# Editing a nanobody against a phage head-tail connector protein

An arginine stood out from one helix of the site, with leucines and an isoleucine nearby and the protein's N-terminal methionine at another edge of the patch. The target was a phage head-tail connector protein, or possibly one domain of it, and the binder was a 120-residue nanobody, numbered here sequentially along its chain. All structures and effects on binding are a model's predictions, not measurements.

Target sequence: MDMIELFKASVPEENSEELIMQYLDTAQSIILAHRFPFGTDRTEVEPQYKGLQLRIAIDLYNKRGAEGEKAHSENGVSRTYESSWVSQQLLDEIVPKAEVL

Starting nanobody: EVQLVESGGGLVQAGGSLRLSCAASGFSLSLGITTWYRQAPGKEREWVAAIYSDGSTDYADSVKGRFTISRDNSKNTVYLQMNSLKPEDTAVYYCNVDVVPGRYGMYNYWGQGTQVTVSS

Predicted complex (target, then binder):
């Protein structure tokens, strides 16, 4: 699956694949945290959440607004705030699950 | 306007086959992710299979080797070929798309569903 291609179809002005991957990784971390609230060793979302990963990544990108790519010089701070900026409707699609370790 | 229409459901004996269709209008299925879900009475909705924009596919373990998802771009239609059907495959099957209709996002749409009943 080419998530970068689909992201670019929504945001054709964004040419940095590195930045796109950062948003995709952030979306993945948000999903894993809500999917497995008691922790997980997973580094990738399950196949059923790959569409949501894209939608969350695009949602985060579009809501960065005045914060743009120039505001990302504060990477640590930006990462801390990004899950609180995801619309609740998207987060509600995540069904919590206990991971069997 | 975006529309998804599932068809091809019905009653079939165990061991039989059915092919479901999800026909889309108002957008291109090649610019998104198309997913089949199913929901049996009294159960939670279950993810079944997905086909991605590049044509790659994923399947739930419970259907792997029996079901095949495919896309015909000329008809803007995704299919789910279901072989070796079992009574536990009985459910309403839903088509779901994550699609980029243009700039400013990716949207999610559901079809109305088609009933599949597998009798012993």
């Amino acid at each position: 699956m080419d998530m970068i291609e689909l992201f670019k179809a929504s945001v054709p002005e964004e040419n940095s694949e590195e930045l796109i991957m950062q948003y995709l990784d952030t979306a993945q971390s948000i999903i894993l945290a809500h999917r497995f609230p008691f922790g997980t060793d997973r580094t990738e979302v399950e196949p059923q959440y790959k569409g949501l990963q894209l939608r969350i990544a695009i949602d985060l990108y579009n809501k960065r607004g005045a914060e743009g790519e120039k505001a990302h010089s504060e990477n640590g701070v930006s990462r801390t705030y990004e899950s609180s900026w995801v619309s609740q409707q998207l987060l509600d699609e995540i069904v919590p699950k206990a991971e069997v370790l | 306007e975006v529309q998804l229409v599932e068809s091809g459901g019905g009653l079939v004996q165990a061991g039989g086959s059915l092919r479901l269709s999800c026909a889309a209008s108002g957008f291109s299925l090649s610019l998104g992710i198309t997913t089949w879900y199913r929901q049996a009475p009294g159960k939670e909705r279950e993810w079944v299979a997905a086909i991605y924009s590049d044509g790659s596919t994923d399947y739930a373990d419970s259907v792997k080797g029996r079901f095949t998802i495919s896309r015909d771009n000329s008809k803007n239609t995704v299919y789910l070929q279901m072989n070796s059907l079992k009574p536990e495959d009985t459910a309403v099957y839903y088509c779901n798309v994550d699609v980029v209709p243009g700039r400013y996002g990716m949207y999610n749409y559901w079809g109305q569903g088609t009933q599949v009943t597998v009798s012993s």

In the starting model, CDR3 lay against target R55 and reached across to the stretch from A9 to E13. CDR1 and CDR2 covered target M1 and L6, while framework W47 rested on target P47 and Q48. Each round edited the best design so far, called the reference, and was compared with it.

## Round 1: G32->L + Y52->H + R103->F

Binder G32 in CDR1 grazed target L6, Y52 in CDR2 lay on target M1, and R103 in CDR3 covered target P12 and formed a salt bridge with E13. Taken together, the edits appeared to disfavor predicted binding strongly. The variant could not be placed with confidence. Losing the charge pair or crowding L6 might have contributed, but the edits could not be separated.

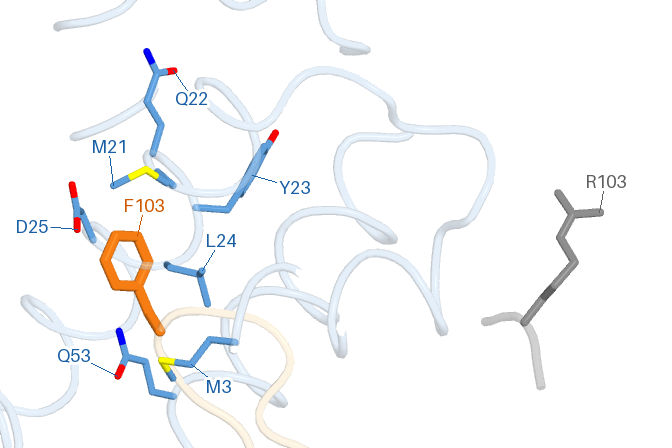
R103->F overlaid on the reference pose, with target M3, M21 to D25 and Q53 drawn; the old side chain is gray, the new one orange and the target's residues blue. Dashes in these pictures mark polar contacts in a single prediction; the text follows the consensus of the predictions, so the two can differ.

## Round 2: S53->K

The small CDR2 residue S53 sat against target L6. The predicted effect of the edit was much weaker binding. No reliable pose emerged, and I suspect that a long, charged side chain fitted poorly where serine had tucked against a leucine.

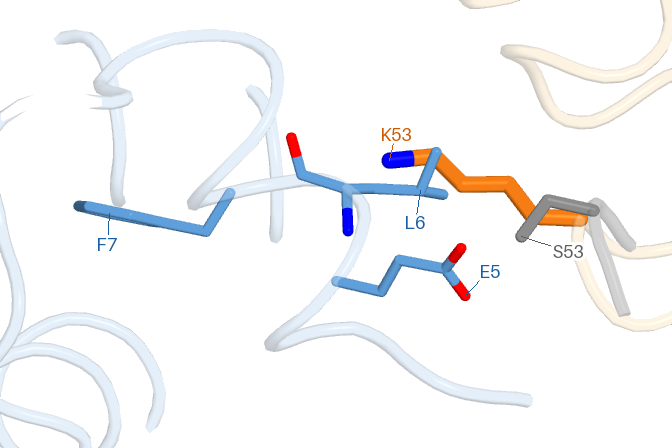
S53->K overlaid on the reference pose, with target E5, L6 and F7.

## Round 3: M106->F

Binder M106 in CDR3 nestled against target L54, R55 and I58. Compared with the reference, the variant was predicted to bind less well. Its placement was uncertain. Both side chains are hydrophobic, so shape was the probable issue: methionine can bend to follow a helix surface, and a rigid ring cannot.

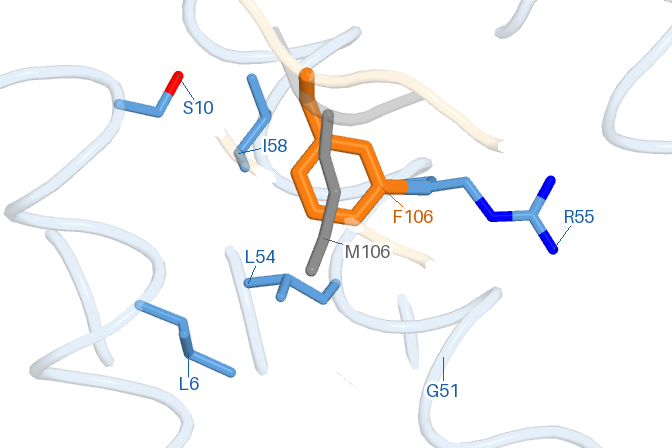
M106->F with target L6, S10, G51, L54, R55 and I58.

## Round 4: Y52->F + D98->N + Y107->N

Binder Y52 touched target M1. In CDR3, D98 lay over target G51 and formed a salt bridge with R55, which Y107 only brushed. As a set, the edits appeared to work heavily against modelled binding. The complex had no dependable geometry. Neutralizing the partner of R55 was the obvious suspect, though it was not tested alone.

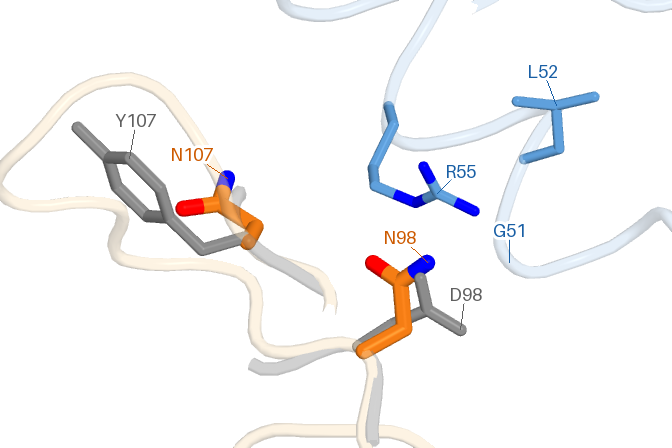
D98->N and Y107->N overlaid on the reference pose, with target G51, L52 and R55.

## Round 5: G32->L + V100->I

Binder G32 was at the fringe of target L6, and V100 in CDR3 leaned on target A9 and S10. The predicted result was weaker binding. The model settled on no convincing arrangement. Both edits added bulk beside the same target helix, which may have left too little room, and a glycine can also be needed for a loop's shape.

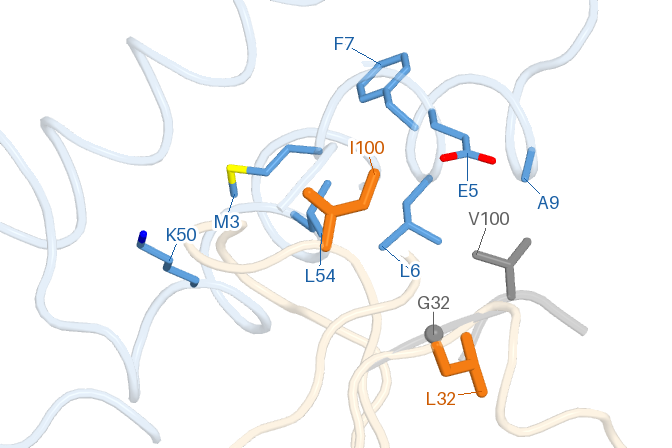
V100->I and G32->L overlaid on the reference pose, with target residues including L6, A9, K50 and L54.

## Round 6: D58->E

Binder D58 in CDR2 rested on target P47. Against the reference, the variant's predicted binding was judged better, and it became the new reference.

E58 kept the proline contact and formed a salt bridge with target K50, while framework Y37 came to lie against target Q48. Glutamate carries the same charge as aspartate on a side chain one methylene longer, and that extra reach probably brought the lysine within range.

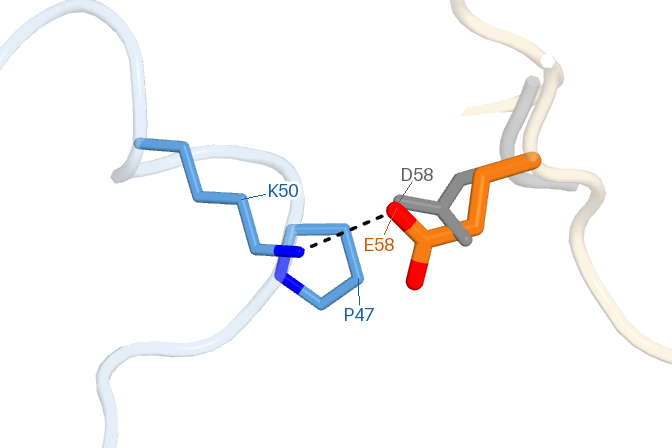
D58->E with target P47 and K50.

## Round 7: V99->A + P101->I + Y107->E

In CDR3, neither V99 nor P101 had a persistent contact with the target, and Y107 skimmed target R55. Together, the edits appeared to favor binding in the model, and they were carried forward with E58.

A99 and I101 still made no lasting contact, and E107 remained marginal to R55, without a salt bridge. The gains came at binder Y104, which now lay against target V11 and E13 and made a backbone hydrogen bond to N62. The loop may have settled differently, but no single edit could take the credit.

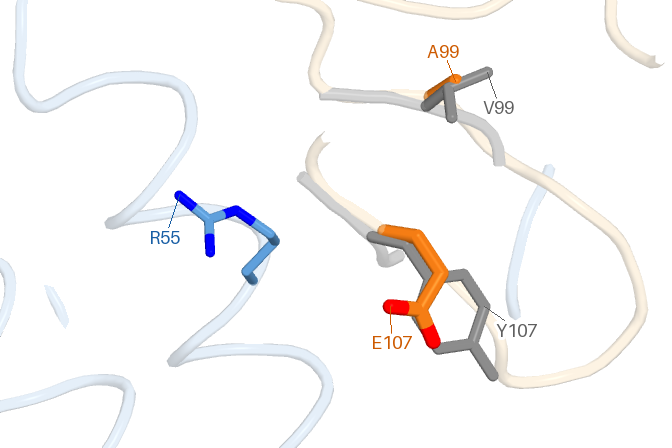
Y107->E and V99->A with target R55.

## Round 8: I33->K + N108->R

Binder I33 in CDR1 contacted target M1 and L6, and N108 in CDR3 lay against target R55. The computed effect was a large loss of binding. No trustworthy complex was found. One edit put a charge on a hydrophobic patch and the other set an arginine beside an arginine, so either could have been costly.

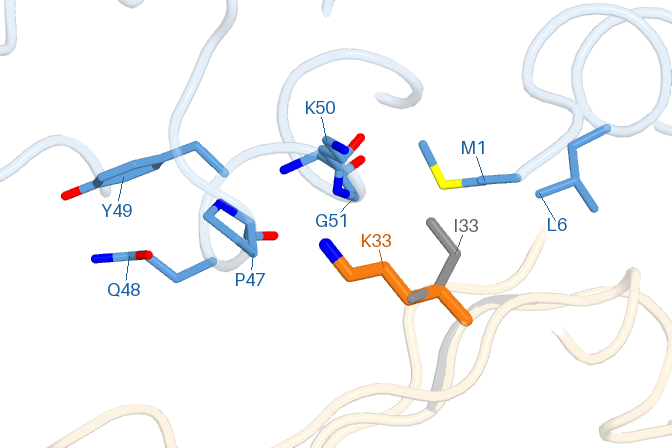
I33->K overlaid on the reference pose, with target M1, L6 and P47 to G51.

## Round 9: D54->L

Binder D54 in CDR2 touched target M1 and hydrogen-bonded to its backbone. The variant was predicted to bind far less well than the reference.

The new leucine lay against target D2 and bonded to it through its backbone. Binder Y52 and S56 also picked up D2, while I33 and Y52 lost M1. Leucine's side chain cannot hydrogen-bond, and CDR2 seemed to have shifted its hold from the methionine to a less rewarding neighbor.

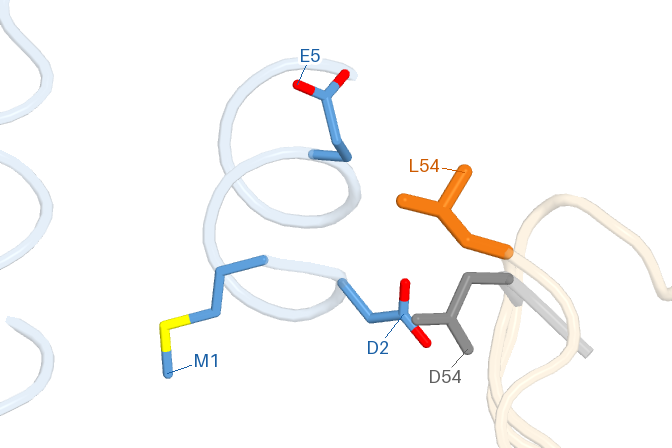
D54->L with target M1, D2 and E5.

## Round 10: R103->K

Binder R103 formed a salt bridge with target E13. Taken on its own, the edit appeared to be roughly neutral for predicted binding, and the reference was kept.

K103 made only glancing contact with target S10, P12 and E13. Elsewhere, binder S53 gained a hydrogen bond to target D2, binder D54 came close to that like charge, and I33 lost M1. Either these changes offset one another or the E13 salt bridge was worth little.

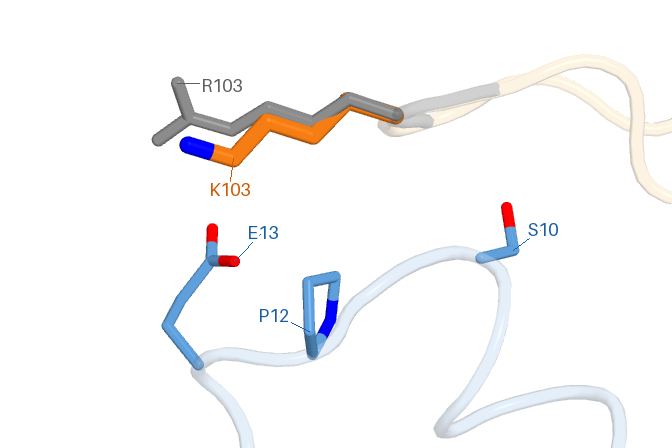
R103->K with target S10, P12 and E13.

## Round 11: Y52->L

In the current reference, binder Y52 lay against both M1 and K50 of the target. Binding was expected to weaken with the edit.

The leucine hardly reached either residue. Binder I33 exchanged its M1 contact for K50, and E58 lost its salt bridge. The tyrosine ring had probably spanned the two target side chains and helped hold the lysine where E58 could meet it.

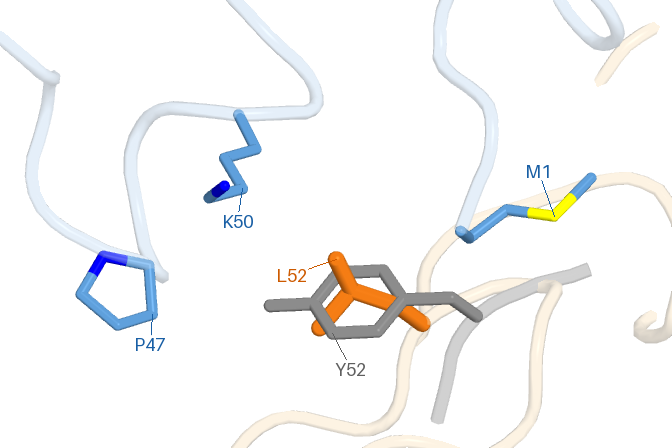
Y52->L with target M1, P47 and K50.

## Round 12: Y52->I + E58->L + R103->P

Binder Y52 touched target M1 and K50, E58 met target P47 and paired with K50, and R103 paired with target E13. Set against the reference, this variant's computed binding was much poorer. Its pose was unresolved. The edits removed the ring and both charges and put a proline into CDR3, so there were several plausible causes.

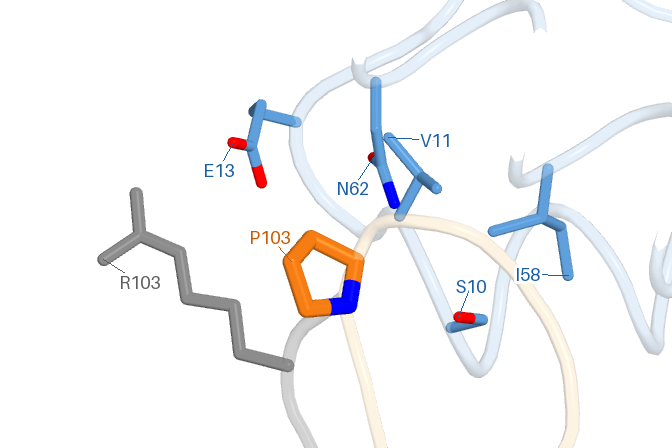
R103->P overlaid on the reference pose, with target S10, V11, E13, I58 and N62.

## Round 13: D98->S + Y104->N + G105->N

Binder D98 paired with target R55 and covered G51. Y104 lay among target V11, E13, Y61 and N62, with hydrogen bonds to S10, E13 and N62, and the G105 backbone also bonded to target S10. In combination, the edits appeared to disfavor predicted binding sharply. The model could not dock the variant convincingly, perhaps because CDR3 had lost its salt bridge to R55 and a broad aromatic contact at once.

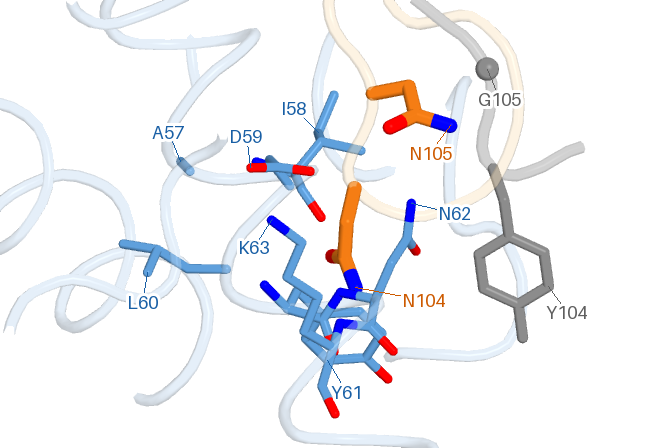
Y104->N and G105->N overlaid on the reference pose, with target A57 to K63.

## Round 14: Y52->L + D98->N + E107->W

Binder Y52 spanned target M1 and K50, D98 paired with target R55, and E107 sat at that arginine's edge. The predicted outcome was far weaker binding. No clear binding mode remained. Y52->L alone had been less damaging, which suggested a further cost from removing the acids near R55 or from adding the bulky tryptophan.

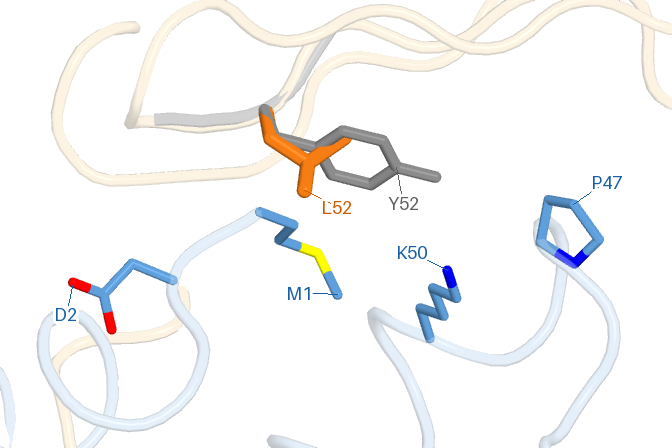
Y52->L overlaid on the reference pose, with target M1, D2, P47 and K50.

## Round 15: G32->L + E58->D + M106->L

Binder G32 grazed target L6, E58 met target P47 and K50, and M106 rested on target L54, R55 and I58. The variant was judged much worse than the reference in predicted binding. It could not be positioned reliably. Returning to aspartate presumably gave up the gain of round 6, while the shares of the leucines remained unknown.

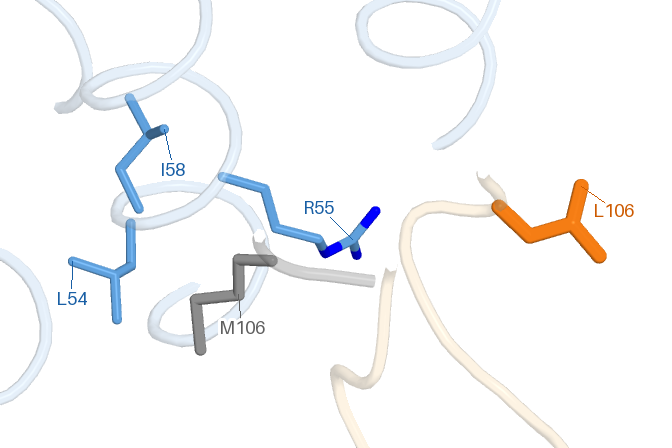
M106->L overlaid on the reference pose, with target L54, R55 and I58.

## Round 16: I33->K

Binder I33 made hydrophobic contact with target M1 and L6. Taken on its own, the edit appeared to disfavor modelled binding severely. Again there was no credible pose. A lysine here would probably bury its charge against nonpolar side chains, not far from target K50. This edit was enough to account for round 8, which left the effect of N108->R open.

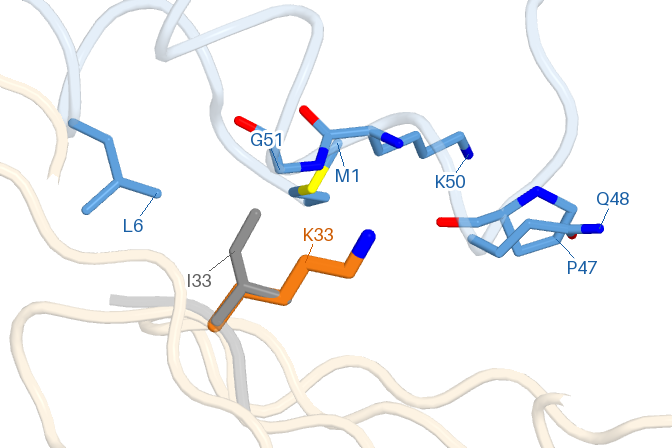
I33->K overlaid on the reference pose, with target M1, L6, P47, Q48, K50 and G51.

## Round 17: L31->Y + D54->E + D98->I

Binder L31 in CDR1 lightly touched target L6 and A9, D54 bonded to the backbone of target M1, and D98 paired with target R55. Binding was expected to fall steeply. The placement was too uncertain to read contacts from. Every variant lacking D98 had fared poorly, which pointed to its salt bridge, although each carried other edits too.

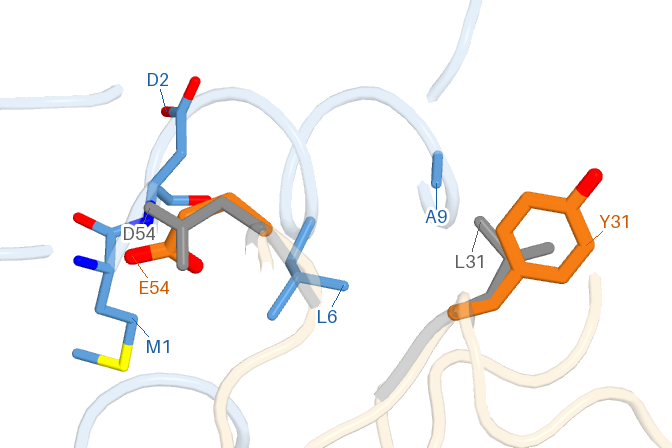
D54->E and L31->Y overlaid on the reference pose, with target M1, D2, L6 and A9.

## Round 18: S53->T

Binder S53 sat against target L6. Compared with the reference, the variant was predicted to bind worse. T53 still touched L6, so the contacts did not explain the result. With lysine also disfavored, the position may simply have had little room.

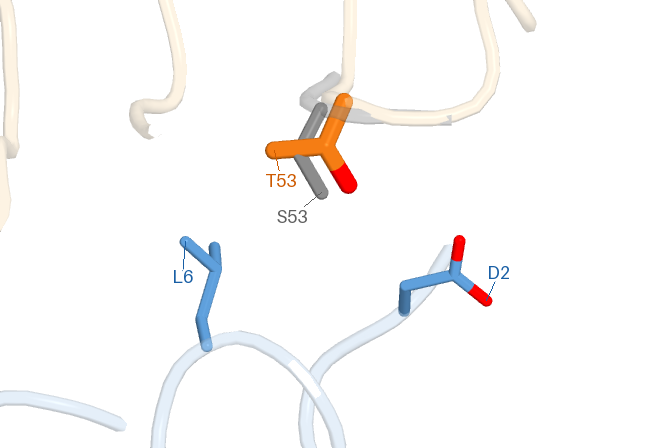
S53->T with target D2 and L6.

## Round 19: G102->A + G105->I

In CDR3, G102 just brushed target S10, and the G105 backbone hydrogen-bonded to it. Together, the edits appeared to favor predicted binding, and the variant became the reference.

A102 stayed peripheral and I105 kept the backbone bond. Binder Y104 gained a further backbone hydrogen bond to target S10, while I33 lost M1. Replacing glycines may have stiffened the loop in a shape suited to S10, but neither edit was tried alone.

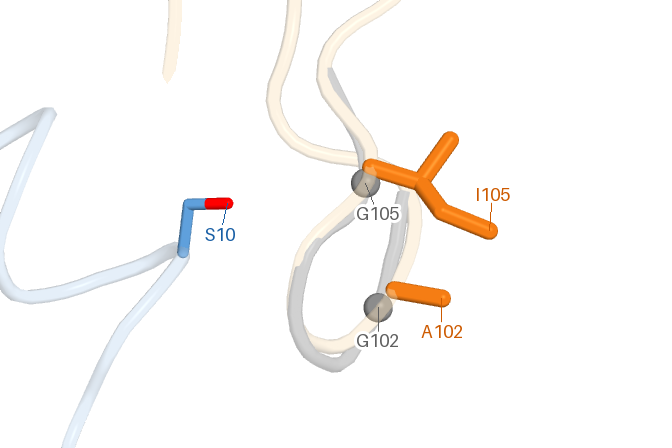
G105->I and G102->A with target S10.

## The final design

The best design overall came from round 19 and carried D58->E + V99->A + P101->I + G102->A + G105->I + Y107->E. It was predicted to bind far better than the starting nanobody, with moderate confidence in the modelled interface.

Final nanobody: EVQLVESGGGLVQAGGSLRLSCAASGFSLSLGITTWYRQAPGKEREWVAAIYSDGSTEYADSVKGRFTISRDNSKNTVYLQMNSLKPEDTAVYYCNVDAVIARYIMENYWGQGTQVTVSS

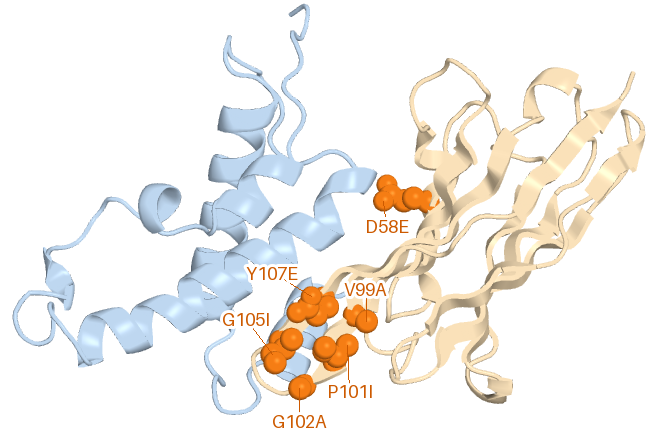
The whole final complex, with the target pale blue, the binder pale orange and the side chains that differ from the start as orange spheres.

## What this target wants from a binder

Around target M1, L6 and K50, the predictions favored a hydrophobic isoleucine at binder position 33, a tyrosine at 52 and a small serine at 53. They also favored an aspartate at 54 to bond with the M1 backbone, and a glutamate at 58 long enough to reach K50. Framework Y37 and W47 covered target Q48, with W47 also on P47, but neither was varied.

At the R55 helix, the predictions favored a flexible methionine at binder 106 and, on less direct evidence, an aspartate at 98. Toward target S10, the best models used Y104 and hydrogen bonds from the CDR3 backbone. Position 103 accepted arginine or lysine, and the grouped CDR3 edits that helped seemed to act through loop shape rather than new side-chain contacts.

The edits to avoid, by these predictions, were lysine at binder 33 or 53, even the modest extra bulk of threonine at 53, leucine at 52 or 54, and phenylalanine at 106. Leucine at 32 and removal of the acid at 98 also looked risky, though both were seen only alongside other edits.